Editing an antibody Fv against a cyanobacterial PBS lyase

The target was a PBS lyase from Cyanobacteriota, possibly a single domain of it. The site was a mostly helical surface, with a patch of leucines flanked by charged side chains.

Target sequence: MNILDRQSDSEKLQHLSDFHPYKPMRPSERLRYLLELRHFLSDWTIACCFHLARQEQWSLTAEQILASLRSPTGFVREAVLAYLRVASPRTLRELLPLLRNDPDRLVATQVTQLMAELGLNSQPRRAV

Starting Fv: VH: QVQLQQSGAELVRPGTSVKISCKASGYTSDDYSFGWVKQRPGHGLEWIGDIWTENGKTNYNEKFKGKATLTADTSSSTAYMQLSSLTSEDSAVYFCATGLLFLDYWGQGTTLTVSS VL: DIQMTQSSSSFSVSLGDRTTITCKASEDVGFFLAWFQQKPGNAPRLLISGANTLRTGVPSRFSGSGSGKDYTLSITSLQTEDVATYYCQQVKSYPYTFGGGTKLEIK

This is the structural model for those sequences.
């Protein structure tokens, strides 16, 4: 994956979209494929993938969502939450309480606002 | 209601392999993981690994790498665990369980006995 | 690997009493903590997720508390059906390790 390490985030996304001329992938499949390589991507690229999926209404796998929600980088976690709010409110309700007291101030503010919007402020032991 | 049905008890010789199945029923189309847990008599629960059926991604406890191989067939909603090079230390009850992050639903367990 | 320690391997408790089971993580696991109940011959049952979220169908006499490294499962007014082994599990990072278990017995 050394070629991906040398390219700008925009070039990485374009490279994968043009990679298979005799087996073209849909943009959503290319994005999911790129996130399988997330260990070789910058945090900025990962966040951009979630913002693009949110904007284009493309689905991502639960594994990719959960892996990125655990990022040590706050703006990645913020991008995942923004994606979930649009793409999967049910998954957001399940995962949002896990980020209470998030160490990143902006994420913590986002979590507090989202929990209020979803009626999750007190924990009356509601689950699946 | 999600229900998990595991394959039946196994009695096998050392050095062989076994494949335990775990079939889920009552699923919606939600993306879940299948986790696997070992329990020996007098021992607690050991997390073996999990598999995410939509993208095939697997995660293993390092202790079980080389011992356990996790696969899944999304068309049949069935997860599999193959245990190789069996020894008496592999004799245990093996559970599959499923959930997004927390293991909400559990199979009944599969007893494996490795006899010399 | 994050180690989960349940310091007591067993308790003897009287019916109707309140009891607590503790679990200590070797690292901060935040709210990525679950509690399970297991009766002999059965699979574990998820009681508590997210350290303090009671799962559907679990009696309200069960509760969970704690964050960081120190966690507690509480049972108020112990019933005969609560005789079981209780395990904590962290789901903060792989491998998702369990505590050694705490067995409740009736005096």
């Amino acid at each position: 994956m050394n070629i991906l390490d040398r390219q700008s985030d925009s070039e990485k996304l374009q490279h994968l979209s043009d990679f298979h001329p005799y087996k073209p992938m849909r943009p959503s499949e290319r994005l999911r494929y790129l996130l399988e390589l997330r260990h070789f991507l910058s945090d900025w690229t990962i966040a951009c993938c979630f913002h693009l999926a949110r904007q284009e209404q493309w689905s991502l796998t639960a594994e990719q969502i959960l892996a990125s929600l655990r990022s040590p980088t706050g703006f990645v976690r913020e991008a995942v939450l923004a994606y979930l709010r649009v793409a999967s409110p049910r998954t957001l309700r399940e995962l949002l309480p896990l980020l209470r007291n998030d160490p990143d101030r902006l994420v913590a503010t986002q979590v507090t606002q989202l929990m209020a919007e979803l009626g999750l402020n007190s924990q009356p032991r509601r689950a699946v | 209601q999600v229900q998990l049905q595991q394959s039946g008890a196994e009695l096998v010789r050392p050095g062989t392999s076994v494949k335990i199945s775990c079939k889920a029923s009552g699923y919606t189309s939600d993306d879940y993981s299948f986790g696997w847990v070992k329990q020996r008599p007098g021992h607690g629960l050991e997390w073996i690994g999990d598999i995410w059926t939509e993208n095939g991604k697997t995660n293993y406890n390092e202790k079980f790498k080389g011992k356990a191989t996790l696969t899944a067939d999304t068309s049949s909603s069935t997860a599999y665990m193959q245990l190789s090079s069996l020894t008496s230390e592999d004799s245990a009850v093996y559970f599959c369980a499923t959930g997004l992050l927390f293991l909400d639903y559990w199979g009944q367990g599969t007893t494996l006995t490795v006899s010399s | 690997d994050i180690q989960m320690t349940q310091s007591s391997s067993s308790f003897s408790v009287s019916l109707g009493d309140r009891t607590t089971i503790t679990c200590k993580a070797s690292e901060d696991v935040g709210f990525f903590l679950a509690w399970f109940q297991q009766k002999p011959g059965n699979a574990p049952r998820l009681l508590i997720s997210g350290a303090n979220t009671l799962r559907t169908g679990v009696p309200s006499r069960f509760s969970g508390s704690g964050s960081g490294k120190d966690y507690t499962l509480s049972i108020t007014s112990l019933q005969t059906e609560d005789v079981a082994t209780y395990y904590c599990q962290q789901v903060k990072s792989y491998p998702y390790t369990f505590g050694g278990g705490t067995k409740l017995e009736i005096k």

Numbering is sequential along each chain. Antibody residues are marked heavy or light, and all others belong to the target. Structures and binding changes alike were computed from modelled interfaces, and none was measured. The starting Fv served as the first working design, and each new design was built on and compared with the working design of the time.

The first design was light T53R+K92L+Y96H. Light T53 had rested on A127, light K92 had grazed R70, and light Y96 had lain against R70 with a hydrogen bond. Predicted affinity fell sharply, and the edits were dropped. No reliable pose emerged, so the loss could not be traced to one edit.

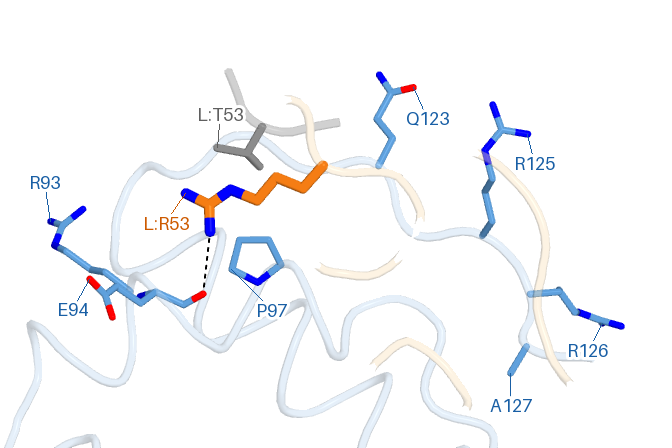
Light T53R near P97, Q123 and A127, with the old side chain gray, the new one orange and target residues blue. In every panel, a dashed line is a polar contact in that particular model; the text goes by what most predictions agree on, which may be fewer bonds.

Light F32W+N52D+T53R changed residues that had touched L98, hydrogen-bonded to R100 and touched A127, respectively. The set was predicted to diminish binding and was discarded. In a shifted pose, light W32 met L69 and R70, light D52 bonded to N101, and light R53 lay on P97 and L98 near R100. Heavy N55 lost its bonds to E36 and E63, which may have contributed.

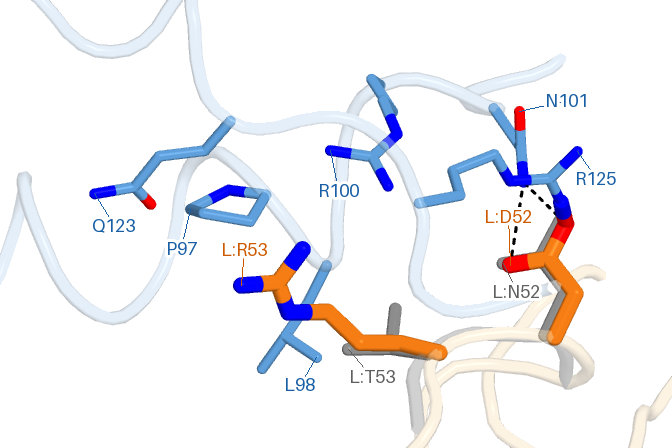
Light T53R and N52D among P97, L98, R100 and N101.

Next came heavy W52Y + light R55Q+Y96W. Heavy W52 had covered A62, E63 and L66, light R55 had formed a salt bridge with E94, and light Y96 had bonded to R70. This was predicted to be strongly deleterious and was not kept. The pose was too uncertain to read, though disturbing three separate contacts was a plausible cause.

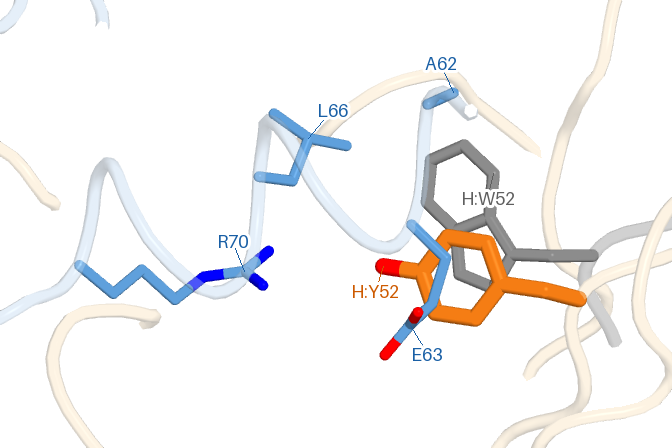
Heavy W52Y beside A62, E63 and L66.

In heavy Y32D + light F32W+K92L, the old residues had brushed R90, leaned on L98 and grazed R70, respectively. Predicted affinity rose, and this became the working design. Light W32 spanned R70 and L98 and hydrogen-bonded to the L98 backbone, which phenylalanine's ring cannot do. The light L92 backbone bonded to R70, while heavy D32 made no lasting contact. The added bonds may have helped, but no edit was isolated.

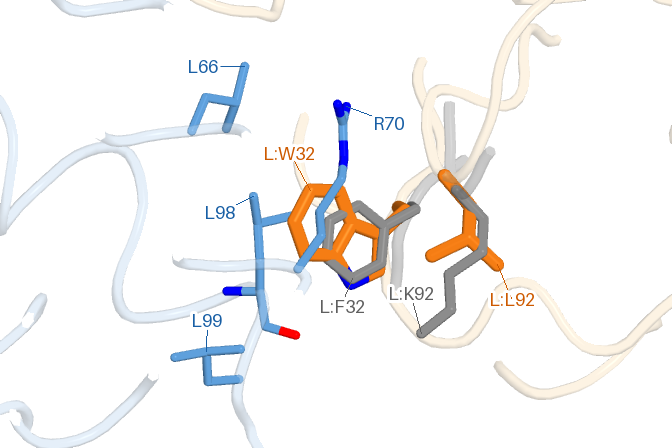
Light F32W and K92L near R70 and L98.

Light T53R was then tried alone, at a position that now had no stable contact. Predicted affinity fell steeply, so the threonine stayed. The arginine reached P97 and L98, but the Fv moved, separating light F31 from R100 and light W32 from L98. The new contacts apparently did not repay those losses.

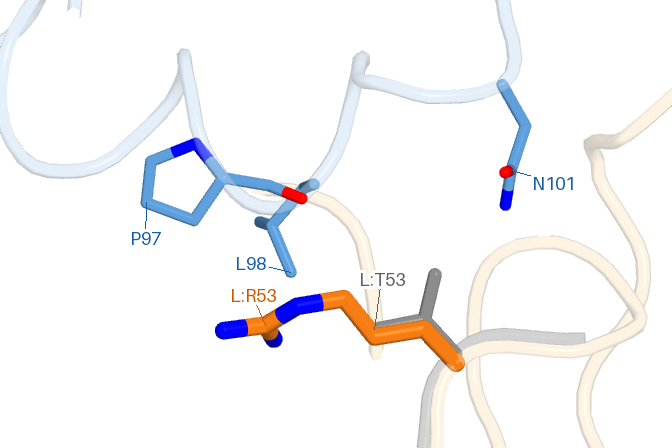
Light T53R by P97, L98 and N101.

Heavy L100F+L101R+F102L rewrote the tip of CDR-H3. Heavy L100 had touched T91, E94 and L95, heavy L101 had sat on L66 and L95, and heavy F102 on L98. The edits were predicted to diminish binding greatly and were set aside. No dependable pose was found; placing a charge among leucines was one possible cause.

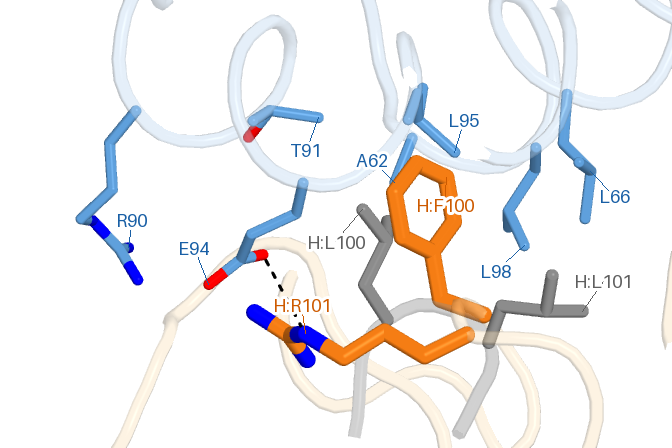
Heavy L100F and L101R facing L66, E94, L95 and L98.

Light R55F put an aromatic ring in place of the arginine paired with E94. It was predicted to be strongly deleterious and was rejected. The phenylalanine found no steady partner, the pose shifted, and light F31 and light W32 each lost a contact. The salt bridge probably helped hold the light chain in position.

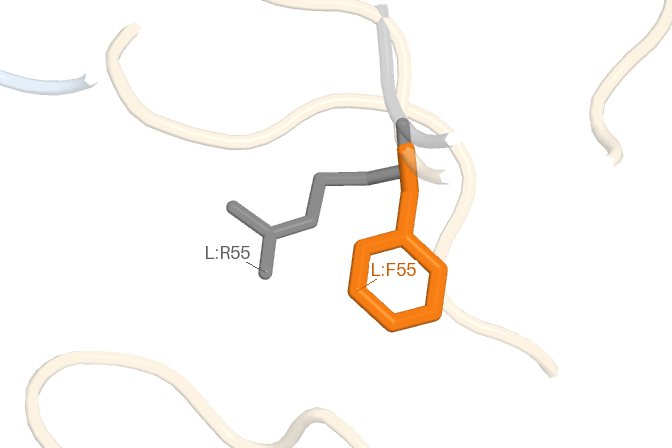
Light R55F, with no target residue near enough to draw.

Heavy F102N + light F31Y+W32H altered three aromatics on L98, of which light F31 also touched R100 and light W32 also touched R70. A large fall in predicted affinity left the working design unchanged. In the displaced pose, light Y31 moved to R77, D102 and P103, light H32 held R70, and heavy N102 only skimmed it. All three had left L98, suggesting that more polar side chains covered it poorly.

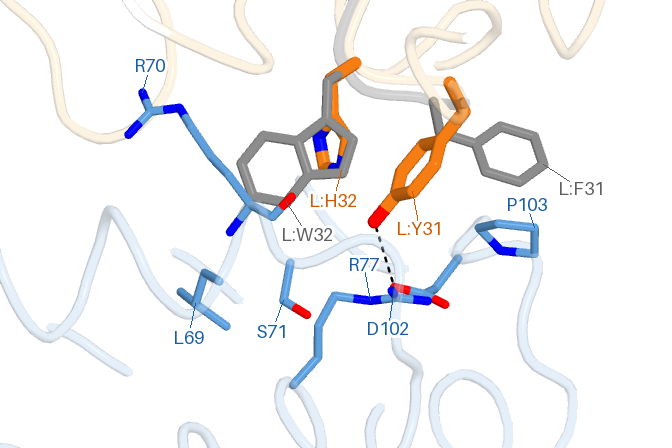
Light F31Y and W32H near R70, R77, D102 and P103.

For heavy D31N+K57N+L100Y, the old residues had lain on A62, on E63 near the like-charged R38, and across T91, E94 and L95, respectively. The combination was predicted to diminish binding markedly and was abandoned. Heavy N31 kept A62 and heavy N57 bonded to E63, but heavy Y100 lost T91 and heavy F102 left L98 as the pose changed. The bulkier tyrosine may have unseated the loop.

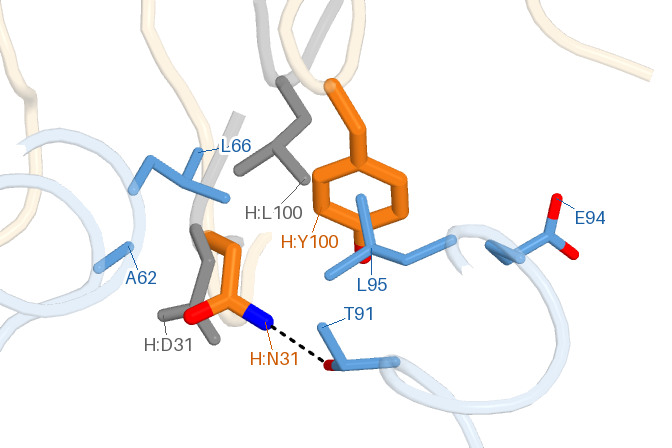
Heavy L100Y and D31N around A62, T91, E94 and L95.

Light N52D, on its own, changed the asparagine hydrogen-bonded to R100. It was predicted to boost binding and entered the working design. The aspartate formed a salt bridge with R100, although heavy E54 lost one with R32. Adding a complementary charge at nearly the same size likely explained the gain; in the earlier shifted pose, this aspartate had met N101 instead.

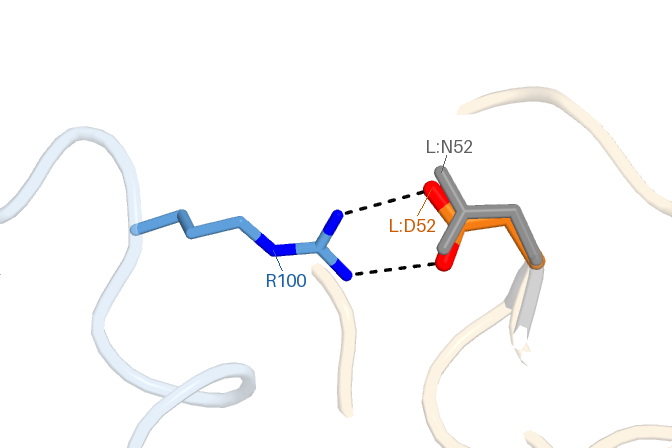
Light N52D next to R100.

Heavy N55R + light F31L+D52I followed. Heavy N55 had bonded to E36 and E63, light F31 had touched L98 and R100, and light D52 had paired with R100. Predicted affinity fell, and none was retained. Heavy R55 gained a salt bridge to E36, but light L31 reached only L98 and light I52 offered R100 no charge. The weaker hold on R100 may have outweighed the new pair.

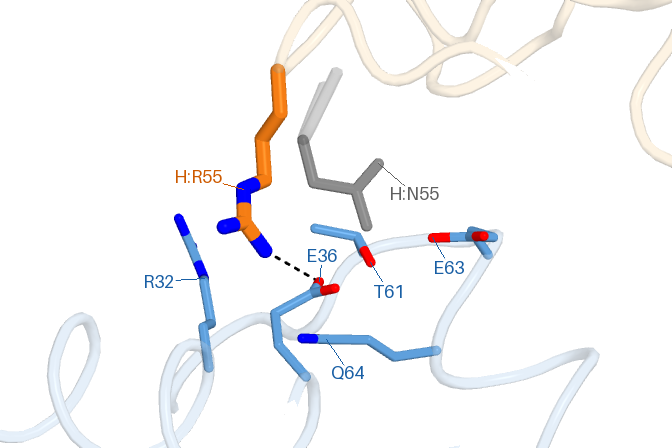
Heavy N55R among E36, T61 and E63.

Heavy T53P + light T53R replaced two threonines without stable target contacts. The pair was predicted to be beneficial and was carried forward. Light R53 lay against P97 and Q123 and bonded to the L120 backbone, despite the nearby positive R100. Heavy P53 made no steady contact but may have shaped CDR-H2, where heavy N55 now rested on T61. Light D52 might have offset the arginine's charge, yet that pairing had fared worse earlier, so the wider context seemed to matter.

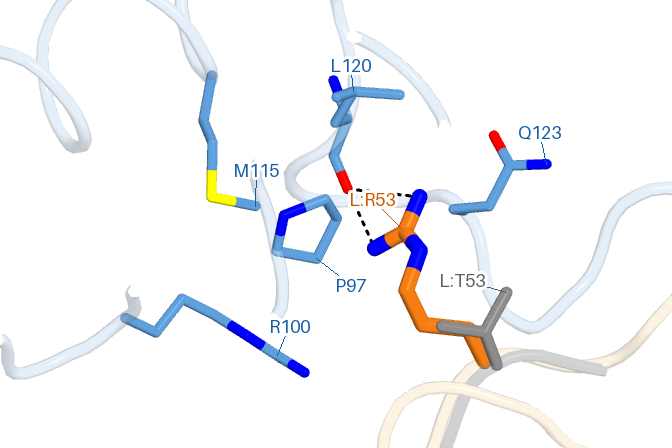
Light T53R near P97, R100, L120 and Q123.

Heavy E54R + light F31L+D52G came next. Heavy E54 had touched T61 and bonded to the A62 backbone, while light F31 lay on L98 and R100 and light D52 paired with R100. Predicted affinity dropped sharply, and the set was discarded. The pose moved, heavy R54 and light G52 had no steady partners, and light L31 only grazed L98 and L99. Anchors at both ends of the site seemed to have loosened.

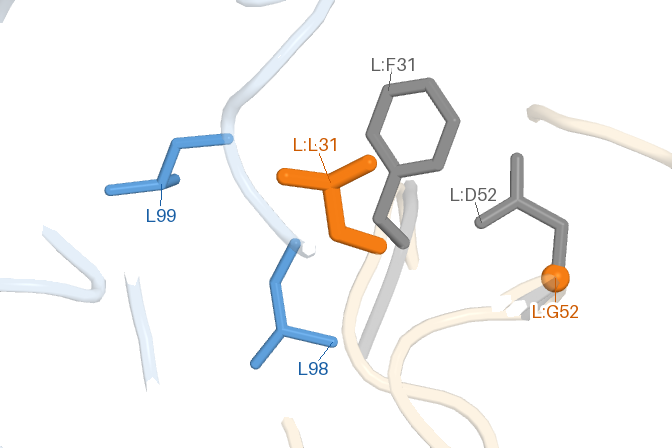
Light F31L and D52G with L98 and L99.

Heavy L101M + light L54M changed one leucine sitting on L66 and L95 and another with no lasting contact. Both were dropped after proving strongly deleterious in the prediction. Heavy M101 added L98 to its contacts and light M54 gained none, but heavy L100 lost T91, E94 and L95. The longer side chain may have displaced its neighbor.

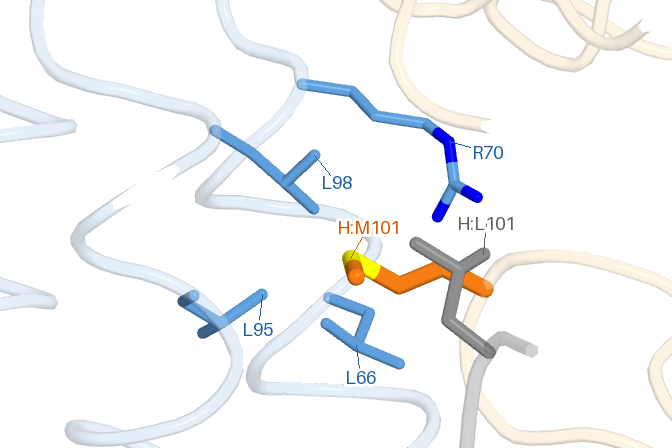
Heavy L101M against L66, L95 and L98.

In heavy D32N+L101Q + light Y94T, heavy D32 had lacked a steady partner, heavy L101 had covered L66 and L95, and light Y94 had brushed R70. The edits were predicted to diminish binding severely and were not adopted. Heavy Q101 left the leucines to bond with R70, and the other two made no stable contact. An amide was probably a poor match for that nonpolar patch.

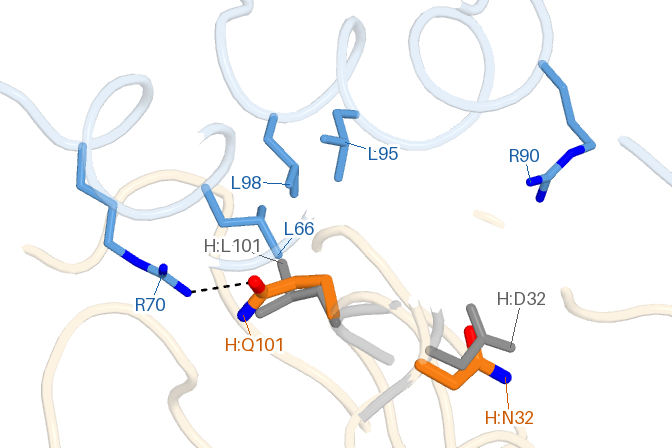
Heavy L101Q and D32N near L66, R70, R90 and L95.

Light F31P replaced the ring lying across L98 and R100. Predicted affinity fell, so the phenylalanine remained. Proline scarcely reached L98, the pose shifted, and heavy N55 lost T61 and E63. Lost reach or a constrained loop could have been responsible.

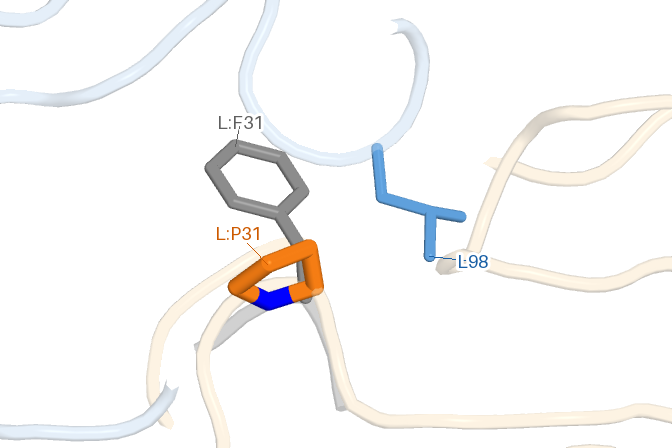
Light F31P beside L98.

The best design overall carried heavy Y32D+T53P and light F32W+N52D+T53R+K92L. It had a confidently modelled interface and was predicted to bind far better than the start.

Final Fv: VH: QVQLQQSGAELVRPGTSVKISCKASGYTSDDDSFGWVKQRPGHGLEWIGDIWPENGKTNYNEKFKGKATLTADTSSSTAYMQLSSLTSEDSAVYFCATGLLFLDYWGQGTTLTVSS VL: DIQMTQSSSSFSVSLGDRTTITCKASEDVGFWLAWFQQKPGNAPRLLISGADRLRTGVPSRFSGSGSGKDYTLSITSLQTEDVATYYCQQVLSYPYTFGGGTKLEIK

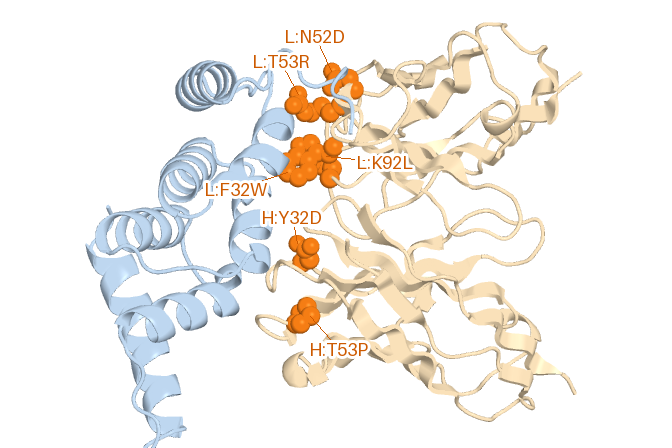
The final complex, with the target pale blue, the Fv pale orange and side chains changed from the start as orange spheres.

The predictions favored a nonpolar center: heavy L100 and L101 over L66 and L95, with heavy F102, light F31 and light W32 around L98. They favored opposite charges at the rim, light R55 for E94 and light D52 for R100, each supported by a single edit. R70 took hydrogen bonds from light Y96 and the backbones of light V91 and L92, while heavy W52, E54 and N55 supplied an aromatic face and polar partners around T61, A62 and E63. Light R53 was favored only alongside heavy P53 and the earlier retained edits. The predictions argued against polar or larger replacements at the CDR-H3 tip, smaller side chains at light 31, and the loss of either rim salt bridge, though much of that evidence came from combined edits.